A leucine on a β-strand offers a hydrophobic foothold in an otherwise largely polar site on the target, an OmpR/PhoB-type domain-containing protein from Ideonella. Beside the strand runs a helix bearing arginines, amides and a threonine. The binder is a helical miniprotein of 87 residues. All structures and binding outcomes described here come from computation, and none has been measured.

Target: MLASSAAELSHLPRPAQPLPTASTETATPNTWTLHVGLGQLKAPNGLSRKLSNNERTLLYCLAQQPGEVISAEVLSAQLQIPHENYDKHRIEVIISRLRRNTEQTIGLSLPLFAKRGTGYCVKDIALAD

Starting binder: NEEEEELSEDEENSIIFFINILENLAKALEEGRLESKAEYYVKAAKRRGFSSKEARRYLRKAARRKPDIKGAEELIKVFIRVFEELQ

The two are predicted to dock like this:
Amino acid sequence: MLASSAAELSHLPRPAQPLPTASTETATPNTWTLHVGLGQLKAPNGLSRKLSNNERTLLYCLAQQPGEVISAEVLSAQLQIPHENYDKHRIEVIISRLRRNTEQTIGLSLPLFAKRGTGYCVKDIALAD
Amino acid sequence: NEEEEELSEDEENSIIFFINILENLAKALEEGRLESKAEYYVKAAKRRGFSSKEARRYLRKAARRKPDIKGAEELIKVFIRVFEELQ
Repeated sequence: MLASSAAELSHLPRPAQPLPTASTETATPNTWTLHVGLGQLKAPNGLSRKLSNNERTLLYCLAQQPGEVISAEVLSAQLQIPHENYDKHRIEVIISRLRRNTEQTIGLSLPLFAKRGTGYCVKDIALAD
Repeated sequence: NEEEEELSEDEENSIIFFINILENLAKALEEGRLESKAEYYVKAAKRRGFSSKEARRYLRKAARRKPDIKGAEELIKVFIRVFEELQ
């Protein structure tokens, strides 16, 4: 299917044709990058932010399984919180701050979605490092 | 006190936002793309709700926090000019 191959390459087509260098640097506006070792989140608009350890841990867990819903209990375990101390509200606070700080430092909404009663998922976040 | 805490956090996040912008504008200048990138980030700042006066204030704070950004004063002038020219 040549259209599929062209679509993969077409993440370059319009910006590359009139302005070849700048379009490749800013890439497609839909893909975020999580640099896990650095704790850095880079947005499609070229802006980035440093993540706290809790933010990095949760986002990494979610981004390893794109589109899969991960429960708050599983996310809490990634923070090394013993199961008997699990608190869904604590996870909700970390997620809320992750969204707010990302919007305020980058100006775009993080592609993180809450599935009521089930958990959270992310999409359009690529892992690096 | 909740409003004060949010304003303080909002202040830091705003400075970080404009540090981001200055760093990217400095790179854009080296690549010969300053005007197009300035337009892009001005639109982002407007979507964030900044006025041109607020943007200038935060850009100056960002430059002080990151004194290694080459040509920051000129980048600020270009950014604010574009900010005021765009609707």

On the binder's first helix, E9 and D10 form salt bridges with target arginines, N13 hydrogen-bonds to the target helix, and I16, F17, N20 and N24 continue toward the strand and its leucine, L47. The second helix contributes Y40, Y41 and R48. Each variant changes the binder and is compared with the parent, the best design so far.

The first variant, N20W, is expected to be a much weaker binder. In the parent, N20 rests against target L47 and hydrogen-bonds to the backbone of target S48 and T105, linking strand and helix. With tryptophan, the model finds no reliable binding mode. The bulky indole probably cannot fit where the small amide makes these bonds.

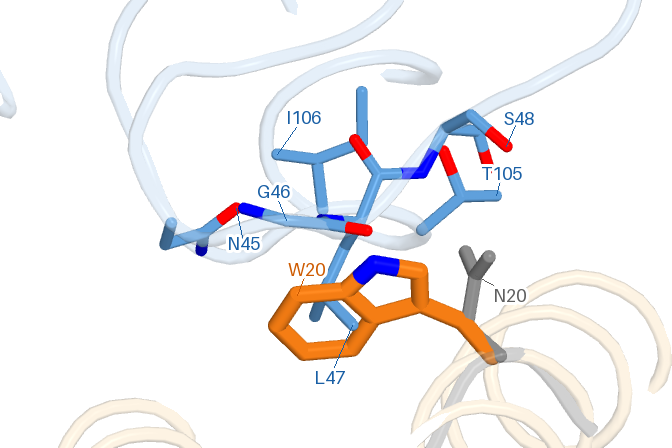
N20W on the parent's pose near target L47, S48 and T105, with the old side chain gray, the new one orange and target residues blue. Dashes in these pictures mark polar contacts in a single prediction; only those that persist from model to model count as bonds in the text.

With F17T, predicted affinity decreases sharply. The phenyl ring in the first helix covers target L47, T105 and I106, while the threonine variant has no dependable docked position. A short, partly polar side chain presumably leaves this hydrophobic patch unfilled.

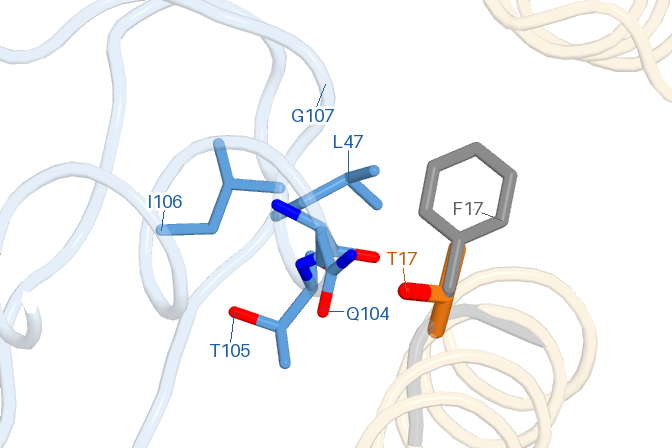
F17T on the parent's pose, beside target L47, T105 and I106.

N13D/Y40W scores far below the parent. N13 hydrogen-bonds to target N101 and Q104 and lies against Q104 and T105. The variant docks differently: D13 keeps a bond to N101 and pairs with target R100, but approaches the like charge of target E55. W40 only grazes target Q104, whereas Y40 lay against target N45. Either change could be responsible, and a new salt bridge does not ensure a better interface.

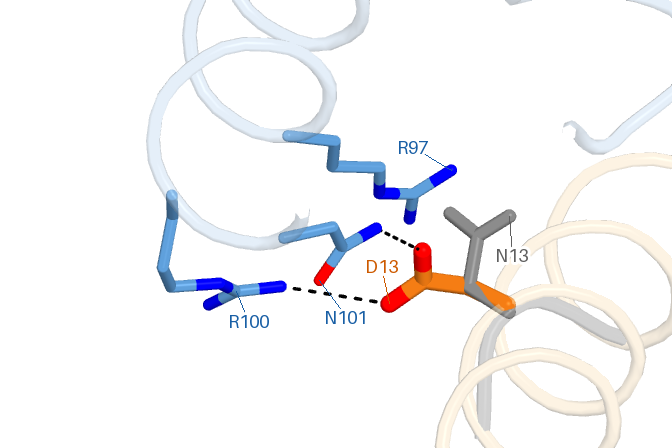
N13D with target R97, R100 and N101, the parent overlaid on the new pose.

R33F is predicted to be highly deleterious. R33 lies in a binder loop with no persistent target contact, yet the variant cannot be placed with confidence. The contacts do not explain this loss.

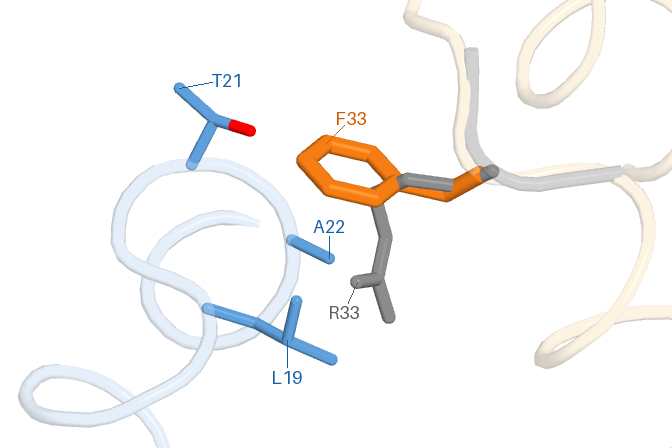
R33F on the parent's pose, with target L19, T21 and A22.

For N13M, predicted affinity falls steeply. Methionine touches target N101 and T105 but cannot reproduce the amide's hydrogen bonds. The binder shifts, bringing N24 against target L47, while D10 loses its bond to target Q104 and R48 leaves target G107. Both replacements of N13 give up its bond to Q104, suggesting that this interaction helps hold the helix in register.

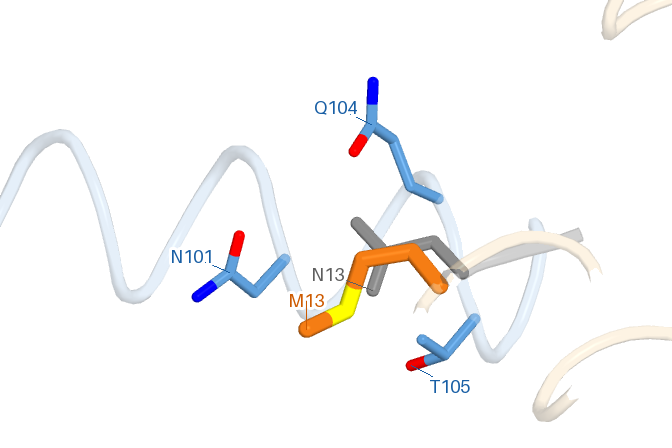
N13M beside target N101, Q104 and T105.

N20S/E31I is expected to bind much more weakly, and no convincing complex emerges. Serine may be too short to span the two target backbone sites that N20 reaches. E31, in the first helix, has no lasting target contact, but its replacement could also contribute.

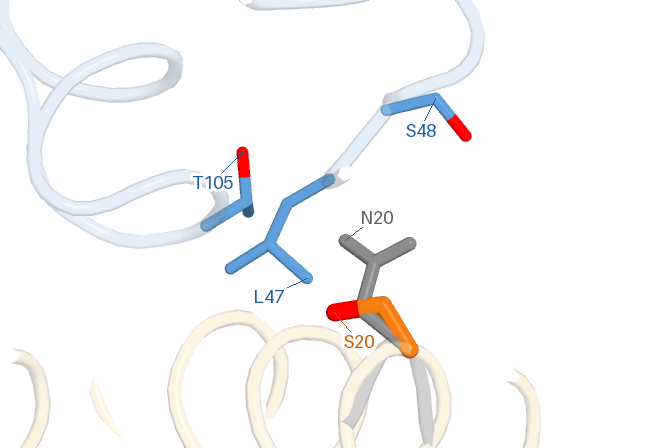
N20S on the parent's pose, near target L47, S48 and T105.

F17V/E31R is predicted to be very damaging, again leaving the binding mode uncertain. Valine is hydrophobic but probably too small to cover target L47, T105 and I106 as the ring does. The accompanying charge reversal at binder position 31 cannot be judged separately.

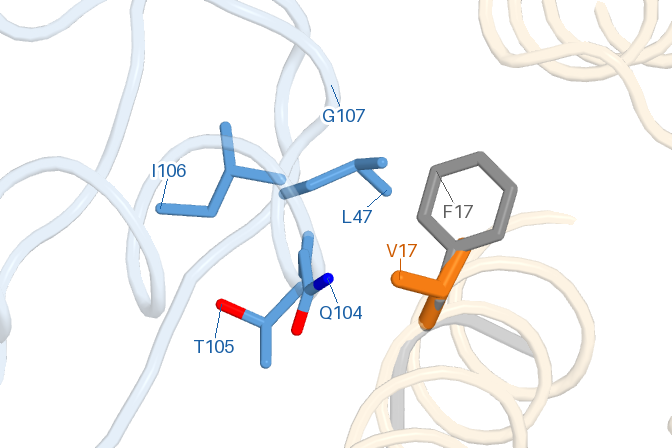
F17V on the parent's pose, facing target L47, T105 and I106.

With K46L, predicted affinity increases, and this variant becomes the parent. Neither lysine nor leucine at this position in the binder's second helix makes a steady target contact, although the pose shifts. Leucine might stabilize the helix or its packing, but the contacts give no direct explanation.

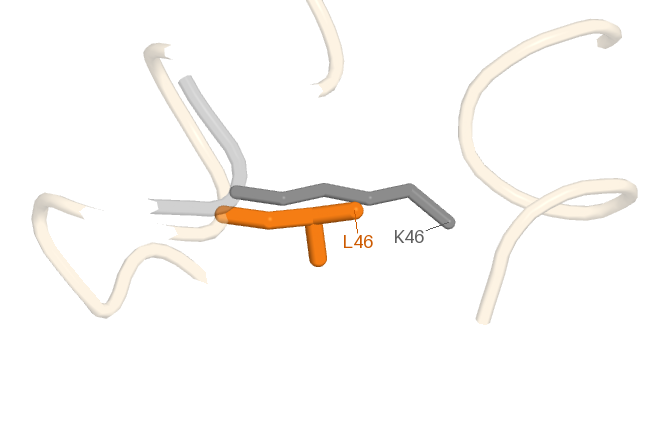
K46L, with no target residue near enough to show.

F17N/I21T scores far below the new parent and yields no trustworthy pose. Both changes put polar groups in the first helix near target L47, where F17 packs and I21 makes a glancing contact. Lost hydrophobic surface is a likely cause, though the two changes are not separated.

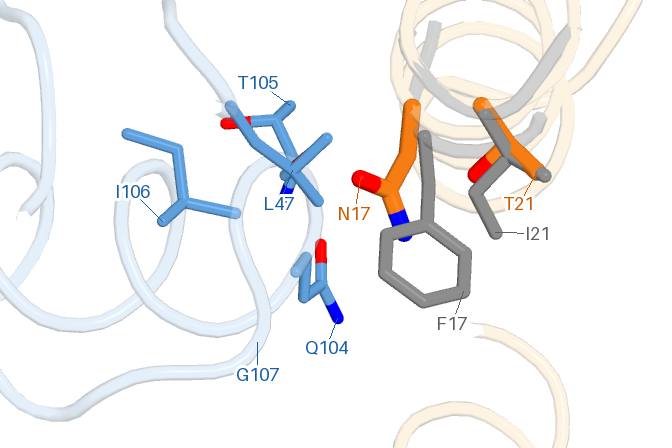
F17N/I21T on the parent's pose, near target L47, T105 and I106.

V78T is predicted to be neutral, and the parent is retained. This position in the binder's fourth helix has no regular target contact with either residue, and the similarly shaped threonine appears to be tolerated.

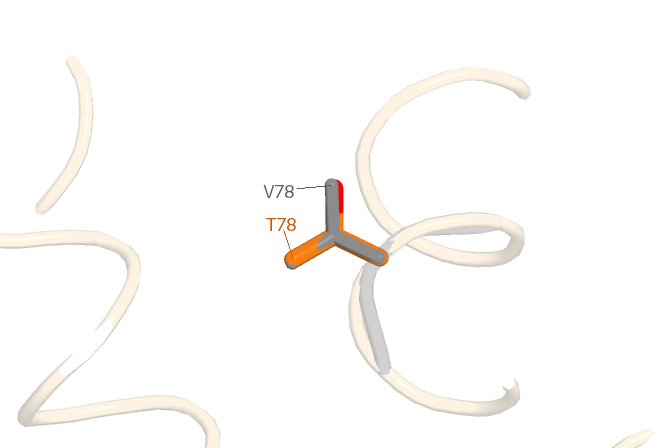
V78T, with the parent overlaid on the new pose and no target residue nearby.

I21V is expected to be a far weaker binder. Removing one carbon ends the light contact with target L47. So small a contact hardly accounts for the loss, and I21 may also support the binder's own packing next to the interface.

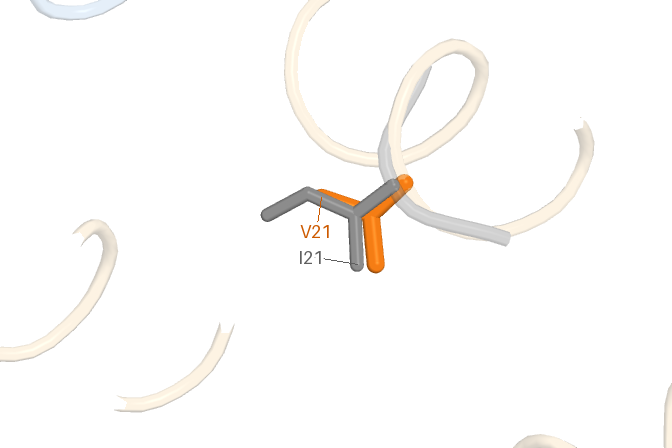
I21V, with no target residue close enough to draw.

R48E causes a large decrease in predicted affinity. Binder R48, in the second helix, lies along target Q104 and hydrogen-bonds to its backbone at the end of the target helix. The glutamate variant has no reliable pose. A carboxylate cannot donate a hydrogen bond, and would be poorly suited to the exposed carbonyls at a helix C-terminus.

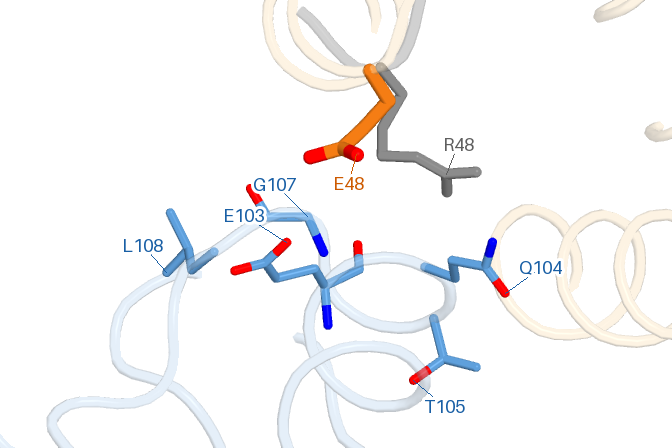
R48E on the parent's pose, near target E103, Q104 and G107.

R48F likewise scores far below the parent, with no confident placement. Phenylalanine offers packing surface but no donor for the backbone of target Q104. Together, the two replacements suggest that this position needs a long side chain that donates hydrogen bonds.

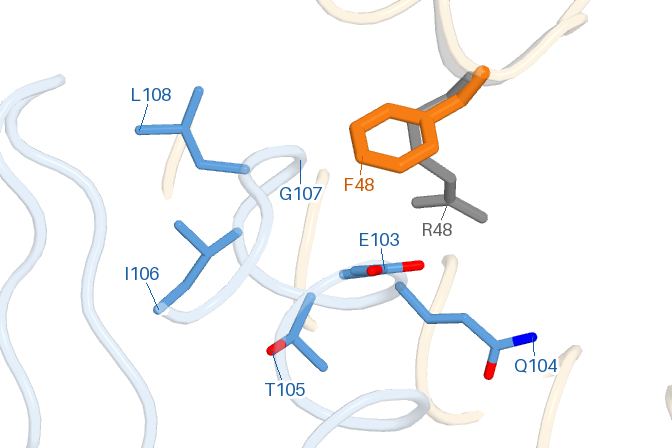
R48F on the parent's pose, near target Q104, G107 and L108.

N24G is predicted to be strongly deleterious. In the current parent, N24 only brushes target G46 and L47. Glycine loses these contacts, and binder Y41 loses its hydrogen bond to the backbone of target N45. Glycine's flexibility may also loosen the first helix.

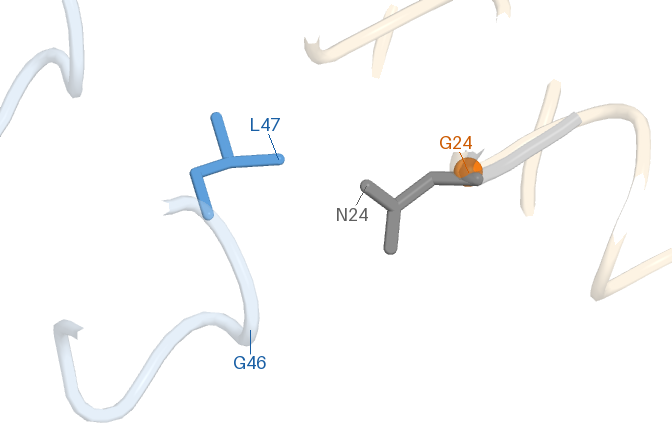
N24G opposite target G46 and L47.

N24M is expected to be a stronger binder and is carried forward. Methionine touches target G46 and L47 as lightly as asparagine did, so the contacts alone do not explain the gain. It favors helices more than asparagine, and much more than glycine, which would fit both results at this position.

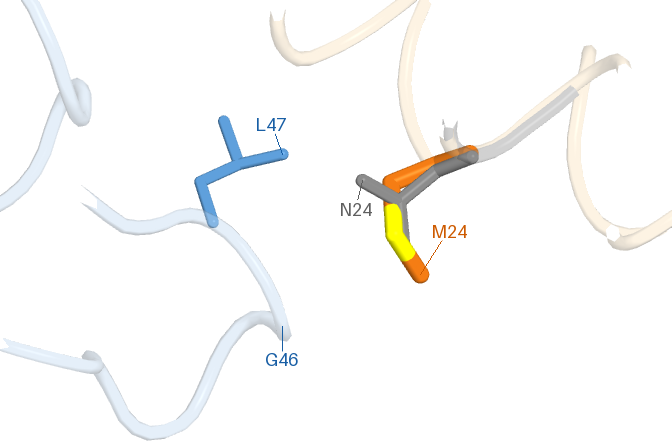
N24M opposite target G46 and L47, with the parent overlaid on the new pose.

Y41L/A44L is predicted to be beneficial and becomes the parent. Y41 bonded to the backbone of target N45 and packed against target L47, whereas L41 just skims L47. L44 reaches target G107, which alanine did not. As the binder shifts, M24 settles against target L47 and Y40 gains a hydrogen bond to target N45. Redistributed bulk along the second helix may improve the fit, but neither change can be credited alone.

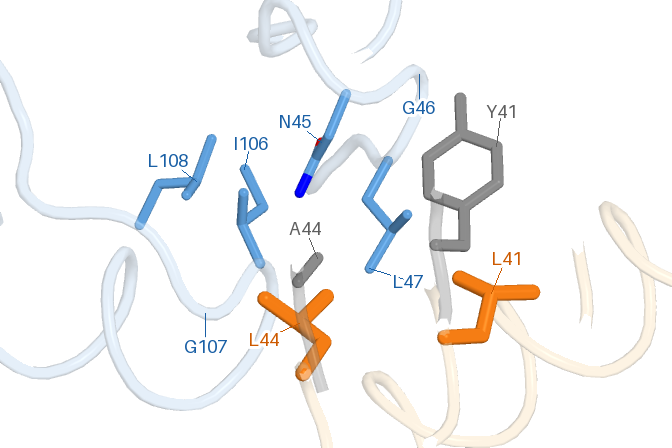
Y41L/A44L near target N45, L47 and G107.

With F17L/R47W, predicted affinity decreases greatly. L17 retains target T105 but loses target L47 and I106. Binder position 47, previously without steady contact, now lays a tryptophan against target R14. The pose shifts, and binder R48 loses its bond to the backbone of target Q104. Although both changes may contribute, the result agrees with the other variants that shrink F17.

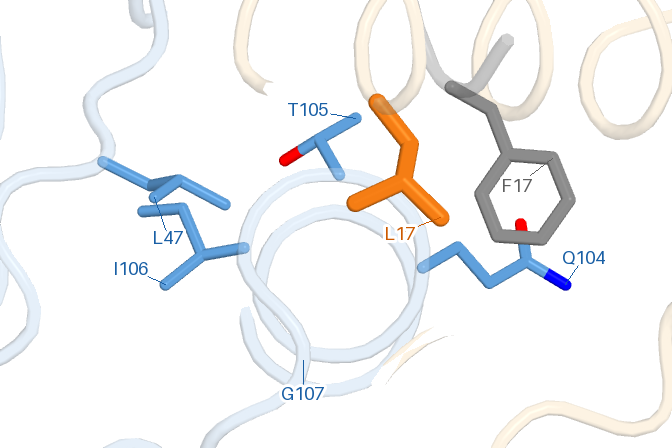
F17L beside target L47, T105 and I106.

The best design is therefore N24M/Y41L/A44L/K46L. It has a confidently modelled interface and is expected to be a much stronger binder than the starting design.

Final binder: NEEEEELSEDEENSIIFFINILEMLAKALEEGRLESKAEYLVKLALRRGFSSKEARRYLRKAARRKPDIKGAEELIKVFIRVFEELQ

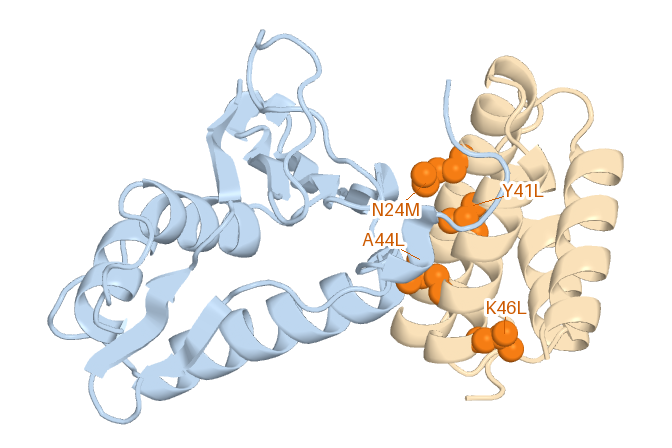
The final complex, with the target pale blue, the binder pale orange and side chains that differ from the start shown as orange spheres.

The predictions favor a hydrophobic center surrounded by well-placed hydrogen bonds. Binder position 17 suits a large aromatic ring over target L47, T105 and I106, with isoleucine nearby at 21. Asparagine is preferred at binder position 13, for target N101 and Q104, and at 20, for the backbone of target S48 and T105. Binder R48 supplies a long donor to the backbone of target Q104. The acidic E9 and D10 pair with target R97 and R100, although neither was varied.

Around this center, the predictions favor methionine at binder position 24, leucines at 41 and 44 taken together, and leucine at 46, away from the target. They argue against smaller side chains at 17 or 21, replacing the amides at 13 or 20, glycine at 24, and removing the donor at 48. Even positions without a steady target contact need care, as the predicted loss with R33F shows.